Antibody substitutions against a bacterial aminomethyltransferase C-terminal domain-containing protein

Target sequence: MQGVQMAGKRLPLPGTKVYVEGREVGEVSSGVFSPMLDCGIAFAFVDSSIPLGTPCTLELRGRHEPATIVSKRFLKKAKS

Starting antibody Fv: VH: EVQLQESGPSLVKPSQTLSLTCSVTGVSISSYFLNWIRKFPGNKFEYMGYIFSSGGAYYNPSLKSRISFTRDTSKNQFYLKLNSVTTEDTATYYCAIGAAYIWGAGTTVTVSS VL: DVVMTQSPVSLPVSLGDQASISCRSSQSLVYYNGVNYLHWFLQKPGQSPKLLIYKGSNRASGVPDRFSGSGSGTDFTFKISRVEAEDLGVYFCFQYMSDPYTFGGGTKLEIK

The predicted pose of the binder on its target:
């Protein structure tokens, strides 16, 4: 399990697909807004071969929303 | 050895619907972006859009009212429909997978009465 | 849309010459961790585009080392160290950072 930091404020729902380079690499398990980062953040199951810091996108309502793969630890800090 | 091949009509009359098929071998389409791209005369490309692995689609806003994409994962094929064509839609049409990593051979479509 | 500006439009060369093609984007293509969302393609007459350089500087499988890509952000350069006859065709830069994805106008590499 890793984290996803959205570029924007939209919250990904559980089941939202995560893509790198046009390939599905994972799926969101839970999402929440971070007031500290002023953006959406999520926990996600992501292919373990994908490095932290990798740019990704999430499918939200048929649109391609930019995000970044981040560590679970970073995400836990940002949630508070 | 991933291969993509476009198929469909080479000539379509104005106001008709253009329908194209992309047939894929060597990889399952189920987990990739499935793209349609066209090249106009004069070396101008337009990225028409793509299908997500979920089955949802992104359409280039310039085409949104006229275009639709579908797929059939059991046949490993995906499809383009472009409604109400004009001579401005004359182009070579390509399918591609992923972030445009692998392309089909292309099919030339002429819109003419 | 992100505008991709390629120069020159036509590049006449002698075999064995170096060739250099410029591509500029209207917005930055570099994202988190320094990755550039830019490809370079070659399209030979009658063929589909072939990926040569991905992510700004990485040679695709089977691409000779005489081909290279460099640059970051908004300014990118594609080079051929020694042009061979099979290198003739039209070269395109391509961005996949922002929807809709967009291409440069092309550079025709031809023998003078």
């Amino acid at each position: 399990m890793q984290g996803v930091q959205m570029a924007g404020k939209r919250l990904p729902l559980p089941g939202t697909k995560v893509y790198v380079e046009g390939r599905e690499v994972g799926e969101v398990s839970s999402g929440v807004f971070s007031p500290m980062l002023d953006c959406g953040i999520a926990f996600a199951f992501v292919d373990s071969s994908i490095p932290l810091g990798t740019p990704c996108t999430l499918e939200l309502r048929g649109r391609h929303e930019p995000a970044t793969i981040v560590s679970k630890r970073f995400l836990k800090k940002a949630k508070s | 050895e991933v291969q993509l091949q476009e198929s469909g009509p080479s000539l379509v009359k104005p106001s008709q619907t253009l329908s194209l098929t992309c047939s894929v071998t060597g990889v399952s389409i189920s987990s990739y972006f499935l793209n349609w791209i066209r090249k106009f005369p004069g070396n101008k490309f337009e990225y028409m859009g793509y299908i997500f692995s979920s089955g949802g689609a992104y359409y280039n806003p310039s085409l949104k009212s006229r275009i639709s994409f579908t797929r059939d994962t059991s046949k490993n094929q995906f499809y383009l429909k472009l409604n109400s064509v004009t001579t401005e839609d004359t182009a070579t049409y390509y399918c591609a997978i992923g972030a445009a990593y692998i392309w089909g051979a292309g099919t030339t479509v002429t819109v003419s009465s | 849309d992100v505008v991709m500006t390629q120069s020159p439009v036509s590049l006449p060369v002698s075999l064995g010459d170096q060739a250099s093609i410029s591509c500029r984007s209207s917005q930055s293509l570099v994202y988190y961790n320094g990755v550039n969302y830019l490809h370079w393609f070659l399209q030979k007459p009658g063929q589909s585009p072939k990926l040569l350089i991905y992510k700004g500087s990485n040679r695709a499988s089977g691409v000779p080392d005489r081909f290279s890509g460099s640059g970051s952000g908004t300014d990118f350069t594609f080079k051929i160290s020694r042009v061979e006859a099979e290198d003739l065709g039209v070269y395109f830069c391509f961005q996949y950072m922002s929807d809709p994805y967009t291409f440069g106008g092309g550079t025709k590499l031809e023998i003078k």

The site is formed by strands and loops of the target. The antibody's heavy-chain loops meet Tyr19, the stretch from Glu21 to Glu24, and the region from Glu59 to His64. Its light-chain loops also reach Glu21 and His64, along with Pro55, Pro66 and Thr68. Residues are numbered sequentially along each chain, not by an antibody convention.

All structures and binding effects described here are computed predictions, not laboratory measurements. Each mutant is made from, and compared with, the current lead, which at first is the starting antibody.

1. Q: Heavy-chain Ser31, in CDR-H1, makes a backbone-to-backbone hydrogen bond with target Glu24. What does S31K do? A: Predicted affinity rises, and the mutant becomes the current lead. Lysine keeps the backbone bond, lies against Glu24 and forms a salt bridge with it. That charge pairing probably explains the gain, which comes even though light-chain Tyr31 loses contact with target Pro55.

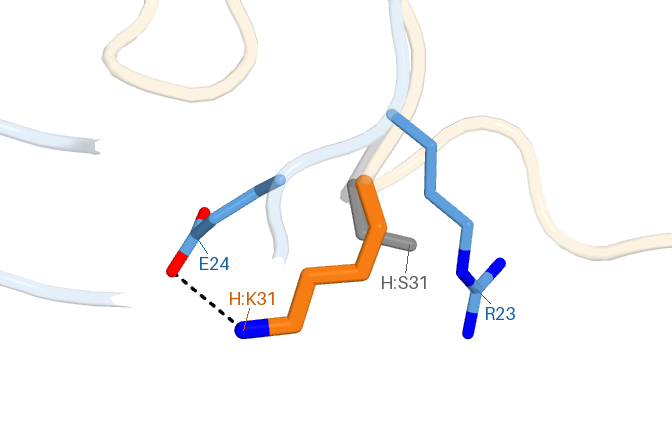
Heavy-chain S31K beside target Arg23 and Glu24, with the old side chain in gray, the new one in orange and target residues in blue. Each close-up shows one of several predicted models, with close polar atoms joined by dashes; the text counts only contacts that most of the models share.

2. Q: Heavy-chain Tyr58, in CDR-H2, rests against target Arg63. How does Y58N fare? A: It ranks about the same and is not kept. Asparagine hydrogen-bonds to the backbone of target Gly62. Light-chain Tyr31 regains target Pro55, while light-chain Tyr101 loses a hydrogen bond to target His64. These gains and losses may cancel.

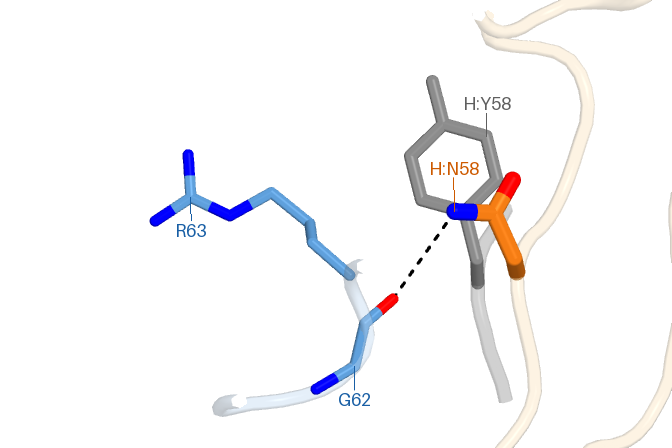
Heavy-chain Y58N with target Gly62 and Arg63.

3. Q: Heavy-chain Phe52, in CDR-H2, lies against target Tyr19, Glu59, Gly62, Arg63 and His64. Heavy-chain Gly98 grazes target Glu21 and Gly22, and light-chain His39 grazes Glu21. What happens when heavy-chain F52N and G98N are combined with light-chain H39Y? A: Predicted affinity falls sharply, and the set is dropped. The mutant cannot be placed reliably on the target. Larger side chains near Glu21 might crowd the interface, but this mutant cannot separate the three effects.

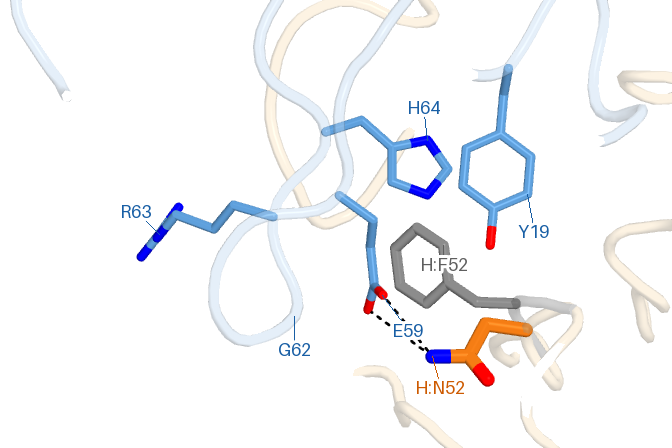
Heavy-chain F52N with target Tyr19, Glu59, Gly62, Arg63 and His64.

4. Q: Heavy-chain Ser53, in CDR-H2, nestles against target Tyr19 and Glu24 and hydrogen-bonds to both, also bonding to Tyr19 through its backbone. What follows from S53I? A: The mutant is predicted to bind much more weakly and is discarded. Its binding arrangement is uncertain, but isoleucine is bulkier and has no hydroxyl, so it probably fits this polar spot poorly.

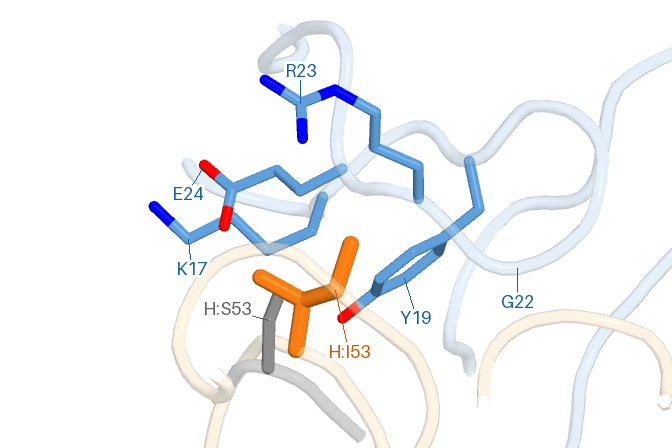
Heavy-chain S53I overlaid on the lead's pose, with target Lys17, Tyr19, Gly22, Arg23 and Glu24.

5. Q: Light-chain Met97, in CDR-L3, only brushes target His64. What is the effect of M97Y? A: Predicted affinity is essentially unchanged, and the current lead stays. Tyrosine makes the same marginal contact, suggesting that neither side chain contributes much.

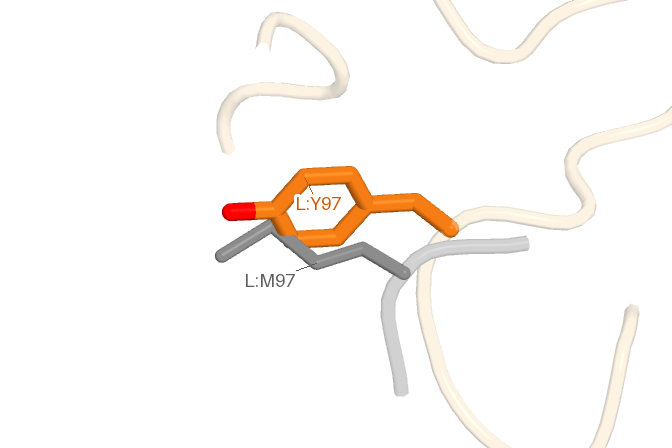
Light-chain M97Y, with no target residue close enough to be drawn.

6. Q: Heavy-chain Ser54, in CDR-H2, hydrogen-bonds to target Glu59. How does S54M compare? A: It ranks far worse and is set aside, with no dependable model of the complex. Methionine cannot supply serine's hydroxyl, and its long, nonpolar side chain may be hard to accommodate beside the acid.

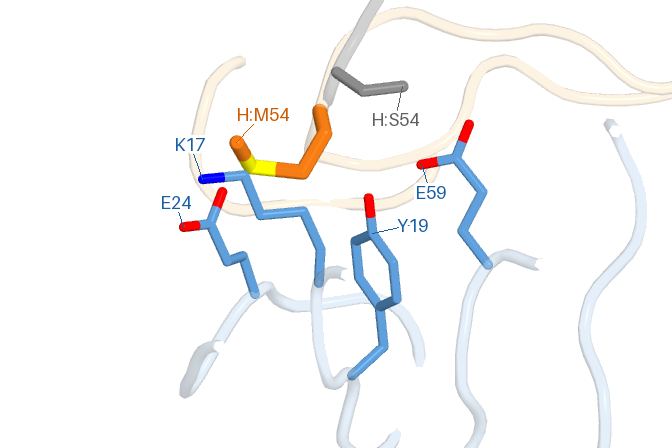
Heavy-chain S54M overlaid on the lead's pose, with target Lys17, Tyr19, Glu24 and Glu59.

7. Q: Light-chain Tyr31, in CDR-L1, sits against target Ala7 and Pro66. What comes of Y31L? A: Predicted affinity holds steady, so tyrosine stays. Leucine keeps both contacts, suggesting that the aromatic ring is dispensable. Hydrogen bonds appear from light-chain Asn33 to target Thr68 and from the light-chain Tyr96 backbone to target His64, without a net benefit.

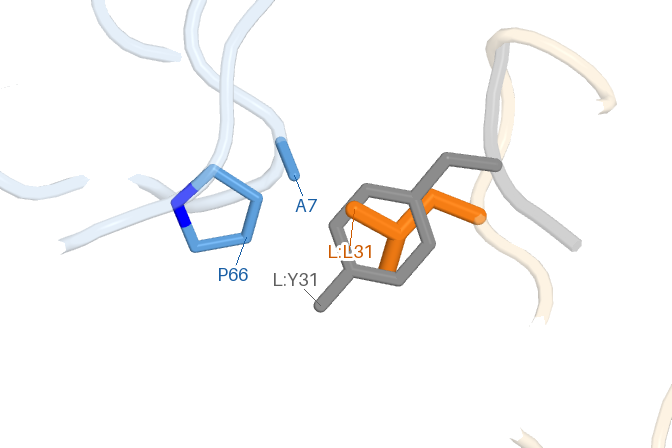
Light-chain Y31L with target Ala7 and Pro66.

8. Q: Heavy-chain Tyr101, in CDR-H3, leans on target Glu21 and hydrogen-bonds to it. What does Y101F change? A: It is expected to reduce affinity and is not carried forward. The mutant's position on the target is unclear. Phenylalanine differs only in lacking the hydroxyl, which suggests that Glu21 favors a hydrogen-bond donor here.

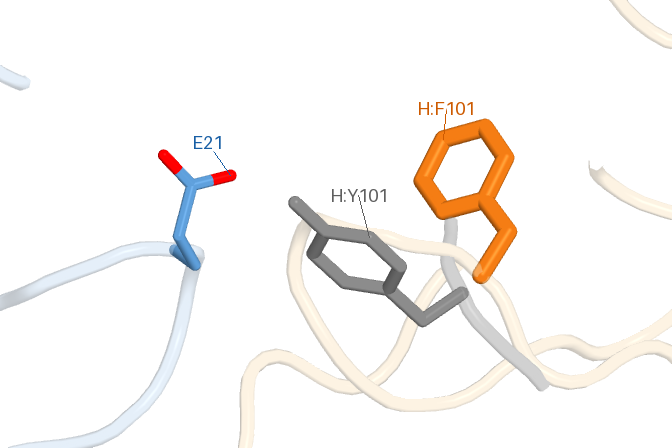
Heavy-chain Y101F overlaid on the lead's pose, with target Glu21.

9. Q: Heavy-chain Phe52 spans target Tyr19, Glu59 and the stretch from Gly62 to His64. Where does F52Y rank? A: Roughly level with the current lead, which stays. Tyrosine still touches Tyr19, Glu59 and His64, but exchanges close contact with Gly62 and Arg63 for a hydrogen bond to the Gly62 backbone. The trade appears even.

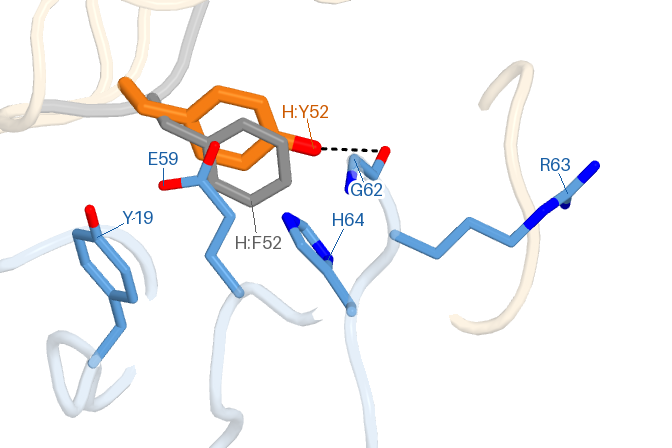
Heavy-chain F52Y with target Tyr19, Glu59, Gly62, Arg63 and His64.

10. Q: Heavy-chain Ser53 hydrogen-bonds to target Tyr19 and Glu24. What happens with S53N? A: Predicted affinity decreases steeply, and the mutant is dropped without a trustworthy bound structure. Asparagine can make hydrogen bonds, so polarity alone seems insufficient. Serine's small size and the placement of its hydroxyl probably both matter.

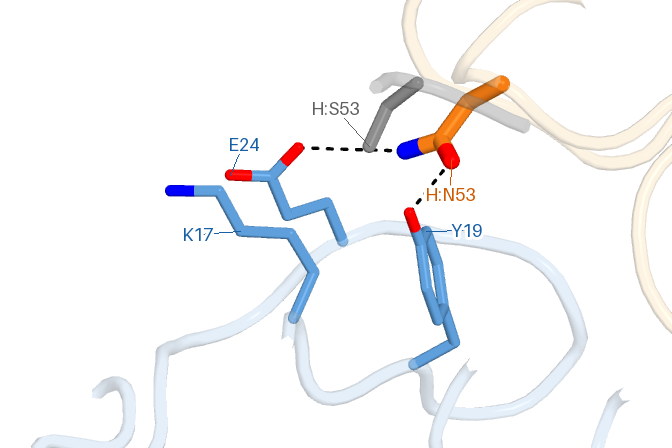
Heavy-chain S53N with target Lys17, Tyr19 and Glu24.

11. Q: The ring of heavy-chain Phe52 covers target Tyr19, Glu59, Gly62, Arg63 and His64. What does F52N do on its own? A: The mutant is predicted to bind more tightly and becomes the current lead. Asparagine gives up the ring's contacts and hydrogen-bonds to Glu59, while heavy-chain Tyr58 gains contact with Gly62. Heavy-chain Ser54 loses its bond to Glu59, and light-chain Tyr101 loses His64. A compact amide may suit the acid better than either aromatic ring. The loss in mutant 3 therefore probably involves G98N, H39Y or the combination.

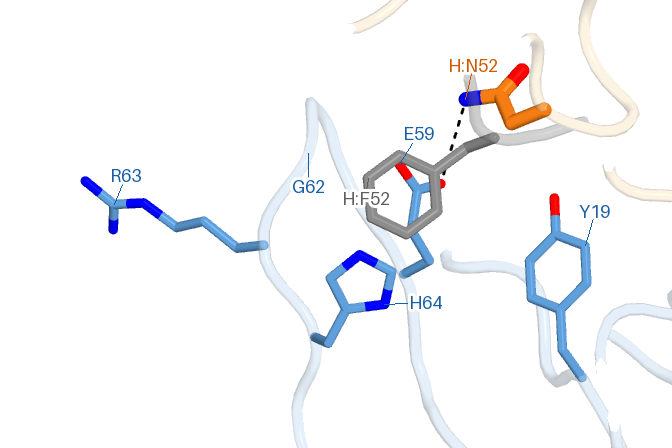
Heavy-chain F52N with target Tyr19, Glu59, Gly62, Arg63 and His64.

12. Q: In the new lead, heavy-chain Ser53 still touches and hydrogen-bonds to target Tyr19 and Glu24. How does S53R fare? A: It ranks far worse and is discarded, and no reliable binding arrangement emerges. Arginine could in principle pair with Glu24, but like isoleucine and asparagine it is probably too large for this space.

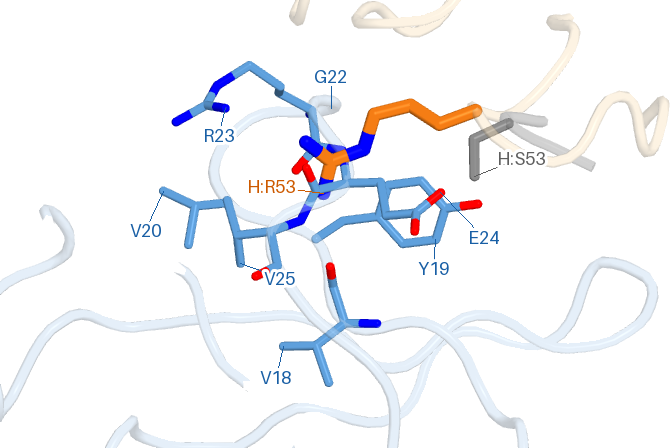
Heavy-chain S53R overlaid on the lead's pose, with target Val18, Tyr19, Val20 and Gly22 through Val25.

13. Q: Heavy-chain Ser54 now makes only glancing contact with target Lys17 and Tyr19. What is the result of S54D? A: Predicted affinity falls a long way, so serine stays. The complex is too uncertain to interpret, but aspartate would bring negative charge near target Glu59. Together with S54M, this suggests a preference for a small, neutral residue, even when its contacts look slight.

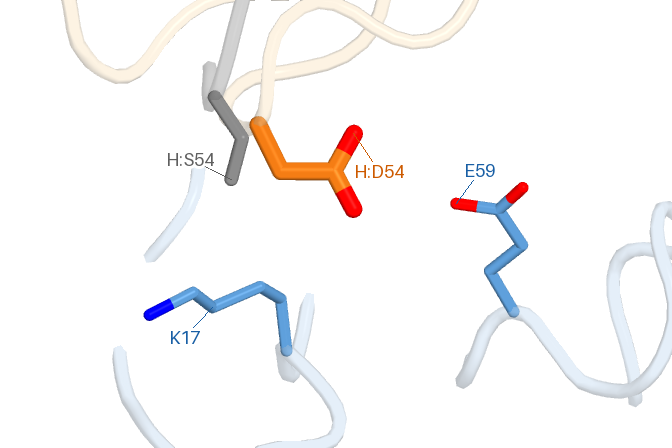
Heavy-chain S54D with target Lys17 and Glu59.

14. Q: Heavy-chain Phe33, in CDR-H1, touches target Tyr19, Gly22 and His64 and shares a backbone hydrogen bond with Gly22. Heavy-chain Tyr101 bonds to target Glu21. Light-chain Tyr32, in CDR-L1, touches target Ala7 and bonds to Thr68 and the Gln5 backbone. What do heavy-chain F33V and Y101H do together with light-chain Y32F? A: Predicted affinity increases greatly, and all three enter the current lead. Valine loses His64 but keeps the other interactions. Histidine preserves the contact and hydrogen bond with Glu21, consistent with a need for a donor. Phenylalanine retains only Ala7. In the heavy chain, Asn52 gains a bond to the target's Gly62 backbone, Ser54 regains its bond to Glu59, and Tyr58 shifts from Gly62 to Arg63. CDR-H2 may be seating better, but no single substitution can be credited.

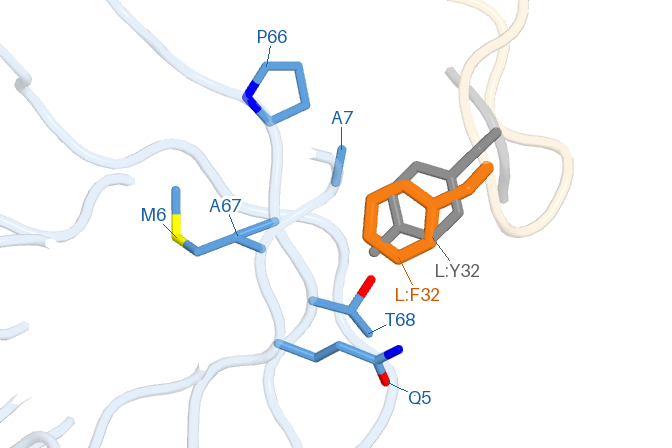
Light-chain Y32F with target Gln5, Met6, Ala7, Pro66, Ala67 and Thr68.

15. Q: Light-chain Tyr31 now rests on target Pro66. What does Y31N bring? A: Predicted affinity hardly moves, and the substitution is not kept. Asparagine makes no lasting contact with the target. Since leucine is also tolerated, this position appears to contribute little.

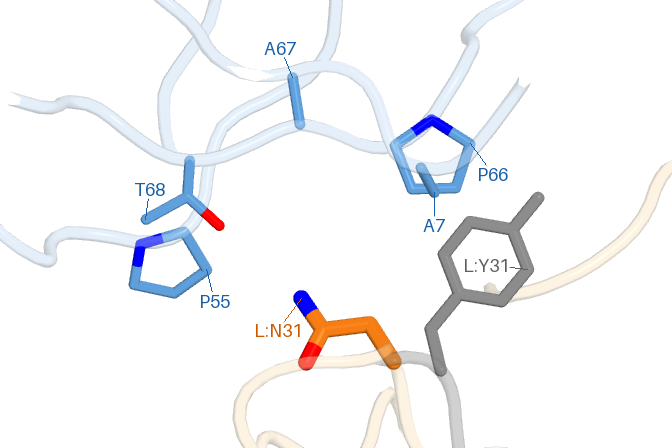
Light-chain Y31N with target Ala7, Pro55, Pro66, Ala67 and Thr68.

16. Q: In the heavy chain, Tyr32 of CDR-H1 lies along target Arg23, Ser53 bonds to target Tyr19 and Glu24, and Ala99 of CDR-H3 touches target Glu21 and shares a backbone hydrogen bond with it. How do Y32T, S53Y and A99H fare together? A: The mutant is predicted to bind far more weakly and is dropped. It has no convincing placement on the target. Earlier results make a large residue at position 53 suspect, but any of the three could contribute.

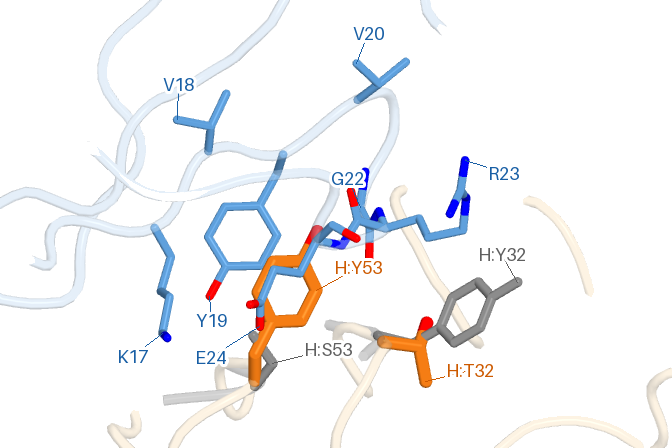
Heavy-chain S53Y and Y32T overlaid on the lead's pose, with target Lys17 through Val20 and Gly22 through Glu24.

17. Q: Heavy-chain Tyr32 lies against target Arg23. What does Y32T do alone? A: Predicted affinity decreases sharply, so tyrosine stays. No reliable complex is obtained, but threonine probably cannot replace the broad ring surface against arginine. This substitution could by itself account for the loss in mutant 16.

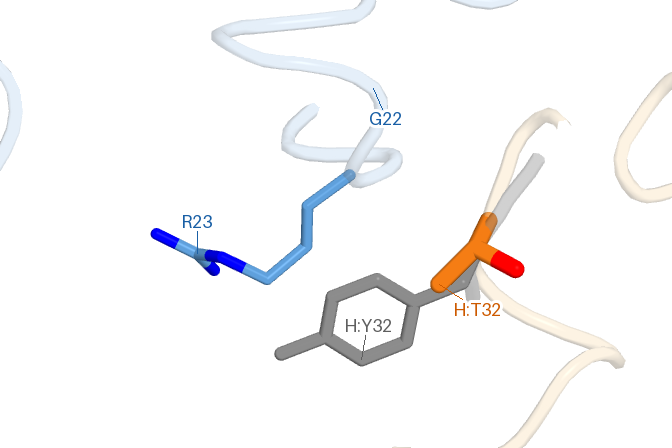
Heavy-chain Y32T with target Gly22 and Arg23.

The best design overall is mutant 14, carrying heavy-chain S31K, F33V, F52N and Y101H and light-chain Y32F. It ranks far better than the starting antibody, and its interface is predicted with confidence.

Final sequence: VH: EVQLQESGPSLVKPSQTLSLTCSVTGVSISKYVLNWIRKFPGNKFEYMGYINSSGGAYYNPSLKSRISFTRDTSKNQFYLKLNSVTTEDTATYYCAIGAAHIWGAGTTVTVSS VL: DVVMTQSPVSLPVSLGDQASISCRSSQSLVYFNGVNYLHWFLQKPGQSPKLLIYKGSNRASGVPDRFSGSGSGTDFTFKISRVEAEDLGVYFCFQYMSDPYTFGGGTKLEIK

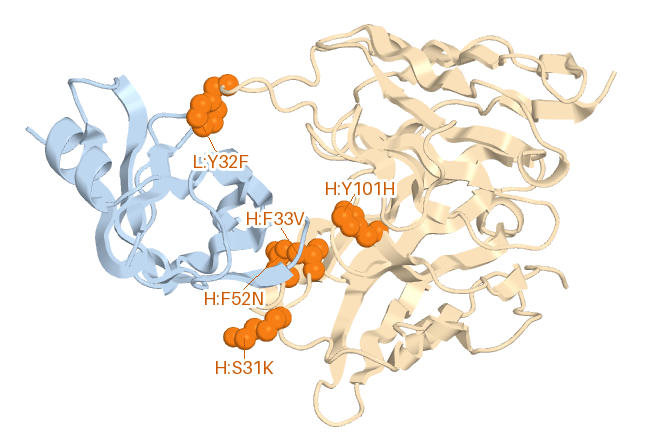
The final complex, with the target in pale blue, the antibody in pale orange and side chains that differ from the start as orange spheres.

What does this target want from a binder? The predictions favor a close, polar fit along target Glu21 to Glu24. Heavy-chain Ala99, Val33 and Lys31 make backbone hydrogen bonds to Glu21, Gly22 and Glu24, respectively. The preferred heavy-chain side chains are a positive one at 31 for Glu24, tyrosine at 32 for Arg23, and a hydrogen-bond donor at 101 for Glu21, which light-chain Tyr96 also engages.

In CDR-H2, the predictions favor small, neutral, polar residues: Asn52 for target Glu59, Gly62 and His64, Ser53 for Tyr19 and Glu24, and Ser54 for Glu59. Light-chain Asp99 adds a modelled salt bridge to target Arg63, though its importance is untested. Heavy-chain position 58 and light-chain positions 31 and 97 tolerate the replacements tried. The predictions argue against enlarging heavy-chain Ser53, putting bulk or negative charge at heavy-chain 54, shrinking heavy-chain Tyr32, or removing the donor at heavy-chain 101.